Designing a nanobody against a HicA family toxin

The target is a type II toxin-antitoxin system HicA family toxin from unclassified Candidatus Micrarchaeota.

Target sequence: MGDKLPQISGRELIRVLGKIGIVPVAQRGSHVKLRGYYKEQLRYTTIPVHSNEDLPCGVIKAVLGDLGISRDEFFKLLE

Starting nanobody, numbered sequentially: QVQLQESGGGLVQAGGSLRLSCAASGSVSSIDSMGWYRQAPGKQRELVAVIIRSGAYYADSVKGRFTISRDNAKNTVYLQMDSLRPEDTAVYYCNAADWTSDDKDYWGQGTQVTVSS

In silico complex, binder last:
């Protein structure tokens, strides 16, 4: 059984990450660079935003990996 | 190189207001964002607000009370802080960042904001 991540758009993922202070700092076209402190480290990631289209699962996994956010922590943020 | 100079911190009564300023100088054309972070004793540094070309973003704890704005001609960012609370007491740091550098952030020295009850 593989990892099961929610269907979530780039815009919704940005909103969710804002809850822990990870926010947009630059934008180039459809790509938004986010930055913030998480677990006392400055973290960065990039999220594509295409209207309300859901992000591919691989993009979500890459974003969480960049930020050091575990799957359990992520589900807690979604609540 | 970018240098950041903060001003406007101080002591204020709860419910009061302060306006912080941060002027950027040097190689300012590379800056994509400017913003404010804060750190209270014994706590981690946290985002307060950031402004980029497409808009402003705020920590939930300050939404509706704080307003970030930018004067592009002066390369200066402002933080208007209204309805201040004792829990807003912290050192406030100006930050600037560019798109191309994950390791090239610029920080001011910080300015103390103290909110008395």
């Amino acid at each position: 059984m593989g990892d099961k991540l929610p269907q979530i758009s780039g815009r919704e993922l940005i909103r969710v990450l804002g809850k822990i202070g990870i926010v947009p700092v630059a934008q180039r076209g459809s790509h938004v660079k986010l930055r913030g402190y998480y677990k006392e480290q400055l973290r960065y990631t990039t999220i594509p935003v295409h209207s309300n289209e859901d992000l591919p699962c691989g993009v979500i996994k890459a974003v969480l990996g960049d930020l050091g956010i575990s799957r359990d922590e992520f589900f807690k943020l979604l609540e | 190189q970018v240098q950041l100079q903060e001003s406007g911190g101080g002591l204020v009564q709860a419910g009061g207001s302060l306006r912080l300023s941060c002027a950027a100088s040097g190689s300012v054309s590379s800056i994509d964002s400017m913003g404010w972070y804060r750190q209270a004793p014994g706590k981690q540094r946290e985002l307060v607000a950031v402004i980029i070309r497409s808009g402003a973003y705020y920590a939930d704890s300050v939404k509706g009370r704080f307003t970030i704005s930018r004067d592009n001609a002066k390369n200066t960012v402002y933080l208007q802080m209204d309805s201040l609370r004792p829990e807003d007491t912290a050192v406030y740091y100006c930050n600037a960042a560019d798109w191309t550098s994950d390791d090239k952030d610029y920080w001011g020295q910080g300015t103390q904001v103290t909110v008395s009850s």

None of these binders has been made or tested, and all structures and binding effects are predictions.

In the nanobody's CDR1, Asp32 lies against target Ala26 and forms a salt bridge with Arg28, while Ser33 touches Val25. Do D32T and S33F hurt binding? Yes, predicted binding suffers, and the parent stays. The variant has no reliable pose, so its contacts cannot be read. Losing the acid or crowding Val25 could be responsible.

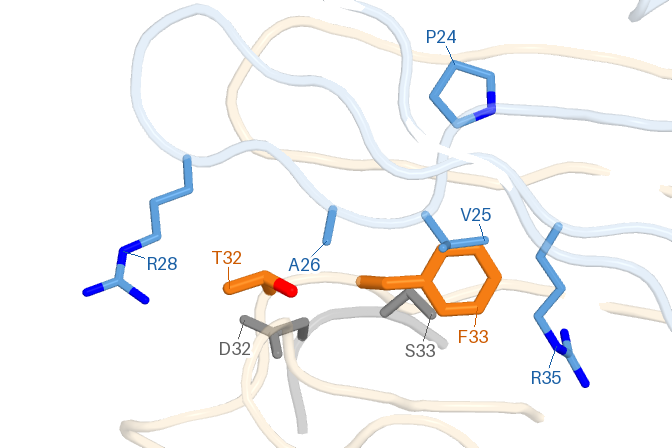
D32T and S33F near target Val25, Ala26 and Arg28, with old side chains gray, new ones orange and target residues blue. The close-ups each come from a single predicted structure, whose polar contacts are dashed; the text goes by what most predictions agree on, which may be fewer bonds.

True or false: replacing the same two residues through D32L and S33R makes binding less tight. True, by prediction, and the variant is dropped. Its placement is again uncertain. It removes an acid and adds a positive charge near target Arg28, which is plausibly unfavorable.

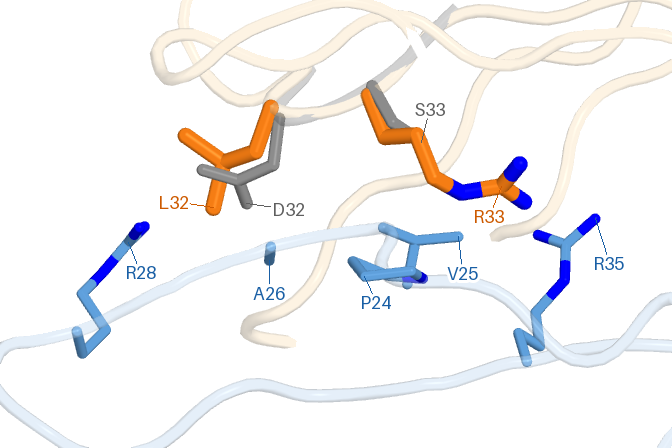
D32L and S33R near target Val25, Ala26 and Arg28, overlaid on the parent's pose.

Binder Tyr57, in CDR2, rests on target Val23 and Pro24. Would Y57R, with S33K beside Val25, tighten or loosen the grip? Loosen it, the model says, so neither is kept. No dependable pose emerges, but two charged side chains seem poor partners for these nonpolar residues.

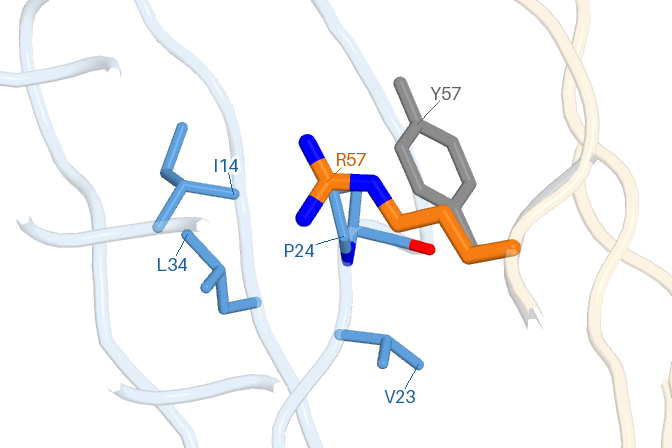
Y57R near target Val23 and Pro24, overlaid on the parent's pose.

D32R reverses the charge facing target Arg28, and Y57W enlarges the ring on Val23 and Pro24. Is there a cost? Yes, binding is expected to weaken, and the parent stands. The model cannot place this variant with confidence. Repulsion between arginines is a likely contributor, though the tryptophan may also fit badly.

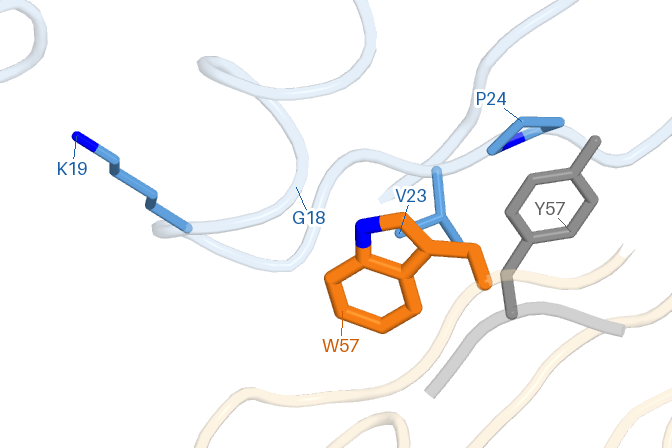
Y57W near target Val23 and Pro24.

Binder Asp98, in CDR3, has no steady contact with the target. True or false: D98E, with D32Y at the Arg28 salt bridge, weakens binding. True in the prediction, and the pair is discarded. The pose is unresolved, but suspicion falls on D32Y, since only that mutation removes an established contact.

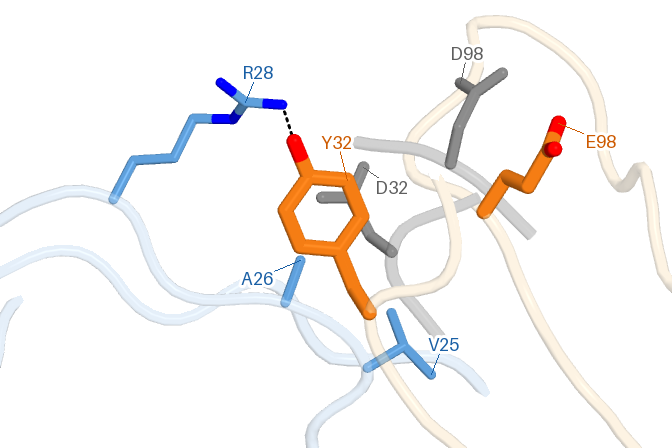
D32Y and D98E, with target Val25, Ala26 and Arg28.

Binder Val50, in CDR2, sits on target Val23, and Ser101 in CDR3 only grazes Lys33. What do V50Y and S101T do to the grip? They are predicted to loosen it, leaving the starting design as parent. There is no trustworthy pose to inspect, though tyrosine may be too large for the valine's space.

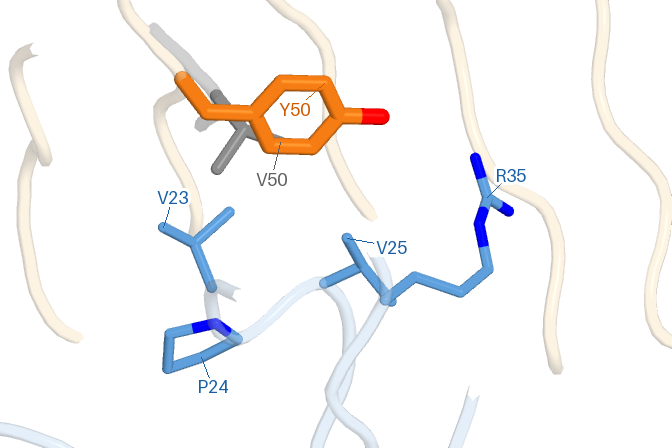
V50Y near target Val23, Pro24 and Val25.

Binder Trp99, in CDR3, lies against target Ala26, Arg28 and Lys33, with a backbone hydrogen bond to Lys33. Does W99Y, with Y57F over Val23 and Pro24, hurt binding? No, it is predicted to help, and this variant becomes the parent. Phe57 keeps both contacts. Tyr99 gives up Arg28 and the backbone bond but adds Val25, Tyr44 and a hydrogen bond to Arg35.

Elsewhere, binder Asp103 takes over the Lys33 salt bridge from Asp102, which also loses its backbone bond to Tyr44, and binder Ile52 leaves Ala26. The gain may come from this resettling of CDR3, although neither mutation is tried alone.

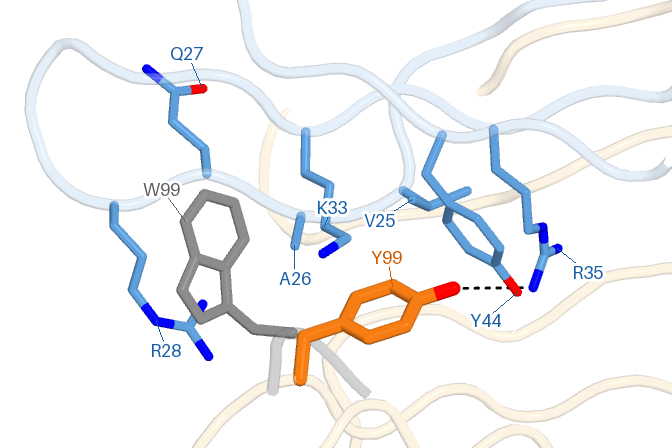
W99Y among target Val25, Ala26, Lys33, Arg35 and Tyr44.

Binder Ala97, in CDR3, just brushes target Arg35. True or false: A97L, with V50F against Val23, binds less tightly than the parent. True, and the predicted loss is large, so both are dropped. No convincing pose is found. A second ring at position 50 fits the idea of crowding, but the leucine's share is unknown.

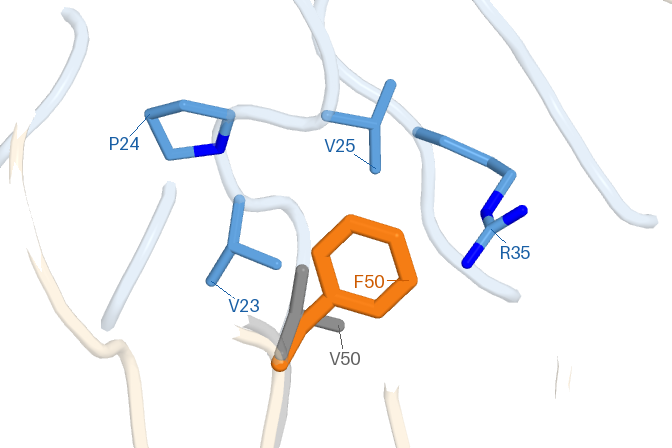
V50F near target Val23, Pro24 and Val25, overlaid on the parent's pose.

Binder Ile52, in CDR2, now covers target Pro24 and Val25. Would I52M, with D32F opposite Ala26 and Arg28, tighten or loosen the grip? Loosen it greatly, according to the model, and the parent remains. The pose is uncertain. The salt bridge cannot survive, and flexible methionine may fit less snugly than branched isoleucine.

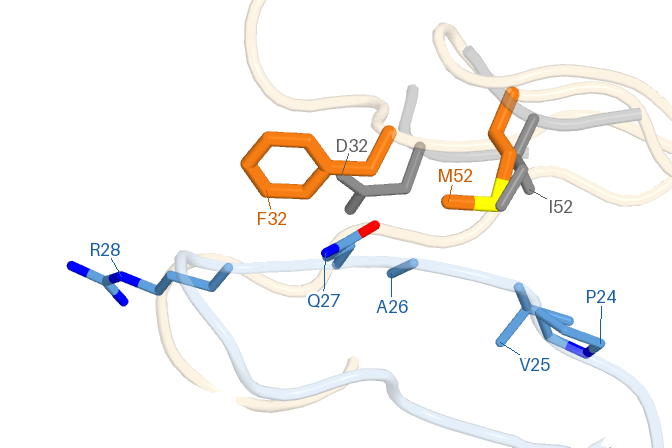
I52M and D32F along target Pro24, Val25, Ala26 and Arg28.

In this parent, binder Ser33 touches target Val25 and hydrogen-bonds to its backbone, while Asp103 pairs with Lys33. Do S33D and D103H harm binding? Yes, predicted binding falls sharply, and neither is carried forward. With no reliable pose the cause is unclear, but burying an acid against Val25 could be costly, as could losing the salt bridge.

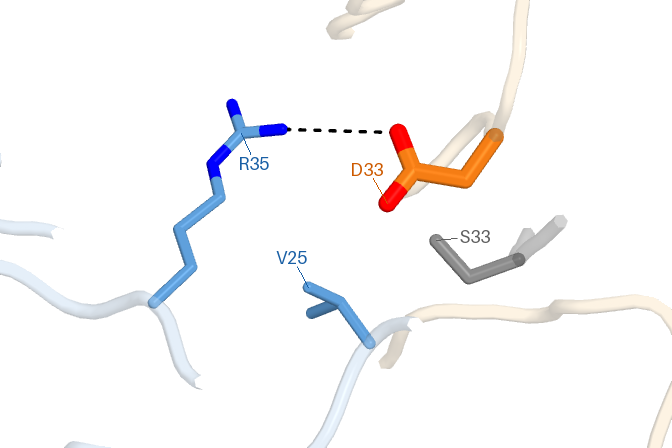
S33D with target Val25 and Arg35.

True or false: D32Y, at the Arg28 salt bridge, and F57M, on target Val23 and Pro24, together weaken binding. True, with a steep predicted drop, so the parent holds. The variant finds no settled placement. It probably misses the acid, the flat ring, or both.

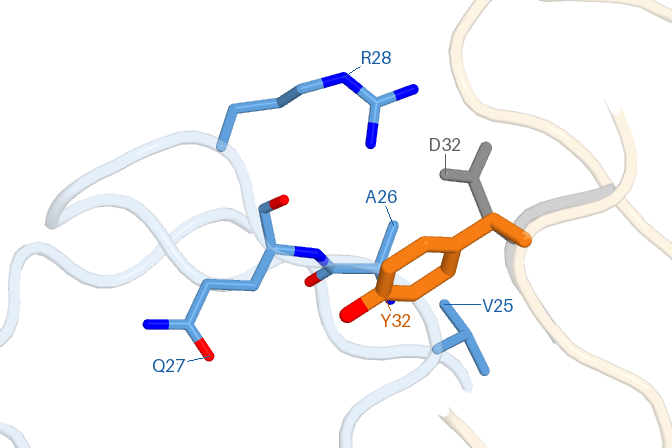
D32Y near target Ala26 and Arg28, overlaid on the parent's pose.

F57Y restores the tyrosine over target Val23 and Pro24, and A97F replaces the alanine that brushes Arg35. Is the grip tighter or looser? Tighter, the model predicts, and this is the new parent. Tyr57 makes the same contacts, while Phe97 reaches target Val25, Ala26, Lys33 and Tyr44. Binder Tyr99 gives up Val25, Tyr44 and its Arg35 hydrogen bond, and leans on Arg28. The likely benefit is a ring filling space that alanine could not, though F57Y may contribute.

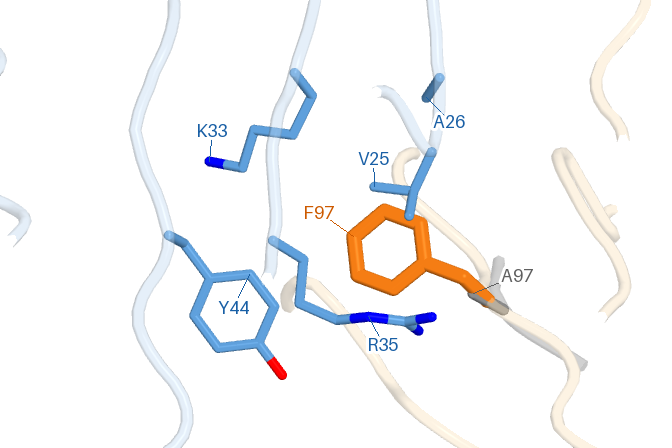
A97F among target Val25, Ala26, Lys33, Arg35 and Tyr44.

Binder Arg53, in CDR2, makes no lasting target contact, and Asp103 pairs with target Lys33. Does binding suffer with R53E and D103N? No, the predicted effect is essentially neutral, and the parent is retained. Glu53 stays clear of the target, and Asn103 only skims Lys33 and Tyr44. That salt bridge seems dispensable here, unless R53E offsets its loss.

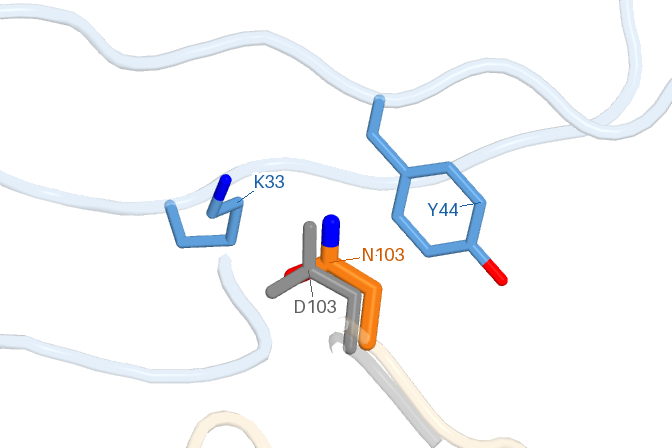
D103N near target Lys33 and Tyr44.

Binder Tyr99 now rests on target Ala26, Arg28 and Lys33, while Asp98 has no steady partner. True or false: D98E with Y99W binds less tightly than the parent. False; it is predicted to bind more tightly and becomes the parent. Glu98 also lacks a steady contact. Trp99 keeps the tyrosine's partners and adds target Gln27, His31, Thr46 and a backbone hydrogen bond to Arg28.

Why would tryptophan help now, when an earlier variant improved on giving it up? Perhaps Phe97 occupies the patch by Val25 and Tyr44 that tyrosine first reached, leaving a site that suits the larger ring. An indirect effect of D98E remains possible.

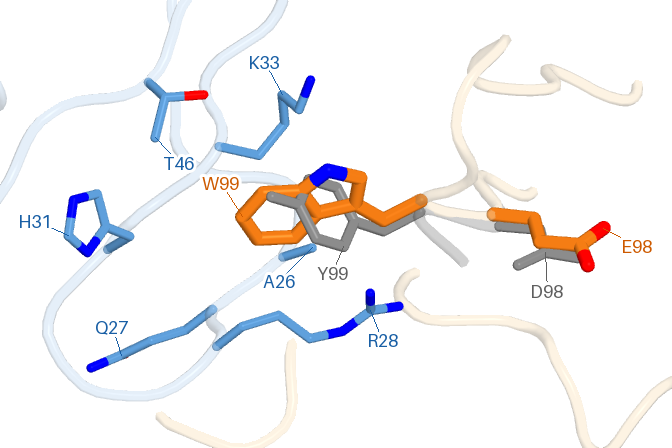
Y99W and D98E, with target Ala26, Gln27, Arg28, His31, Lys33 and Thr46.

Would W99S, at that broad contact around target Arg28, and S33L, at the hydrogen bond to Val25, tighten or loosen the grip? Loosen it drastically, by prediction, so neither is kept. No credible pose remains. Serine cannot cover the tryptophan's surface, and leucine has no hydroxyl for hydrogen bonding, so both may matter.

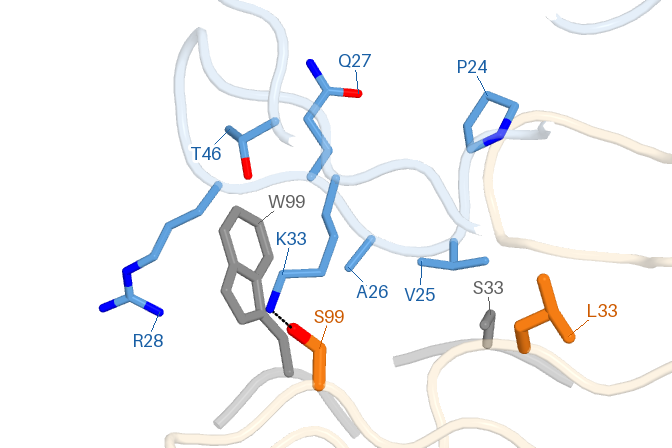
W99S and S33L near target Val25, Ala26, Arg28 and Lys33.

Binder Val50 now touches target Val23 and Val25, and Tyr57 covers Val23 and Pro24. Do V50T and Y57K hurt binding? Yes, it is predicted to weaken, and the parent stays. Thr50 keeps only Val23, Lys57 keeps only Pro24, and the binder's framework Leu47 loses target Gly21. More polar side chains appear to cover this nonpolar stretch less well.

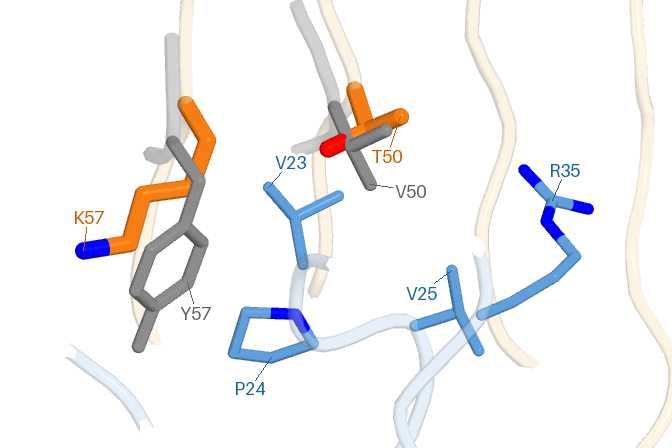
V50T and Y57K near target Val23, Pro24 and Val25.

Which design is best overall? It is the parent established by D98E and Y99W. Since positions 57 and 99 have reverted, it differs from the start only by A97F and D98E. Its predicted binding is far better than the start's, with moderate confidence in the modelled interface.

Final nanobody: QVQLQESGGGLVQAGGSLRLSCAASGSVSSIDSMGWYRQAPGKQRELVAVIIRSGAYYADSVKGRFTISRDNAKNTVYLQMDSLRPEDTAVYYCNAFEWTSDDKDYWGQGTQVTVSS

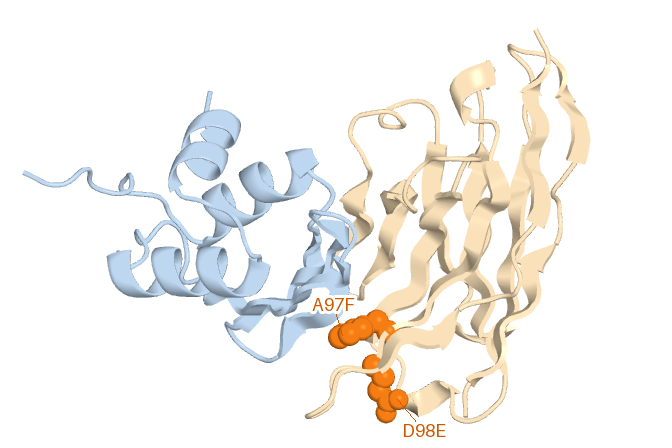
The final complex, with the target pale blue, the binder pale orange and side chains that differ from the start as orange spheres.

What does this target want from a binder? The predictions favor two aromatic side chains in CDR3: Phe97 against target Val25, Ala26, Lys33 and Tyr44, and beside it Trp99 around Arg28 and His31. Along target Val23 to Val25, they favor compact nonpolar residues at binder positions 50 and 52, tyrosine or phenylalanine at 57, and a small hydrogen-bonding serine at 33. An acid at 32 is favored for target Arg28, whereas the one at 103 seems less essential. Binder Tyr37, Asn95 and Asp105 supply polar partners for target Arg35, though none is varied.

The predictions argue against replacing Asp32, putting bulk or charge at 33, rings or a polar residue at 50, positive charge at 57, or a tiny side chain at 99. Because mutations always come in pairs, each of these preferences is an inference.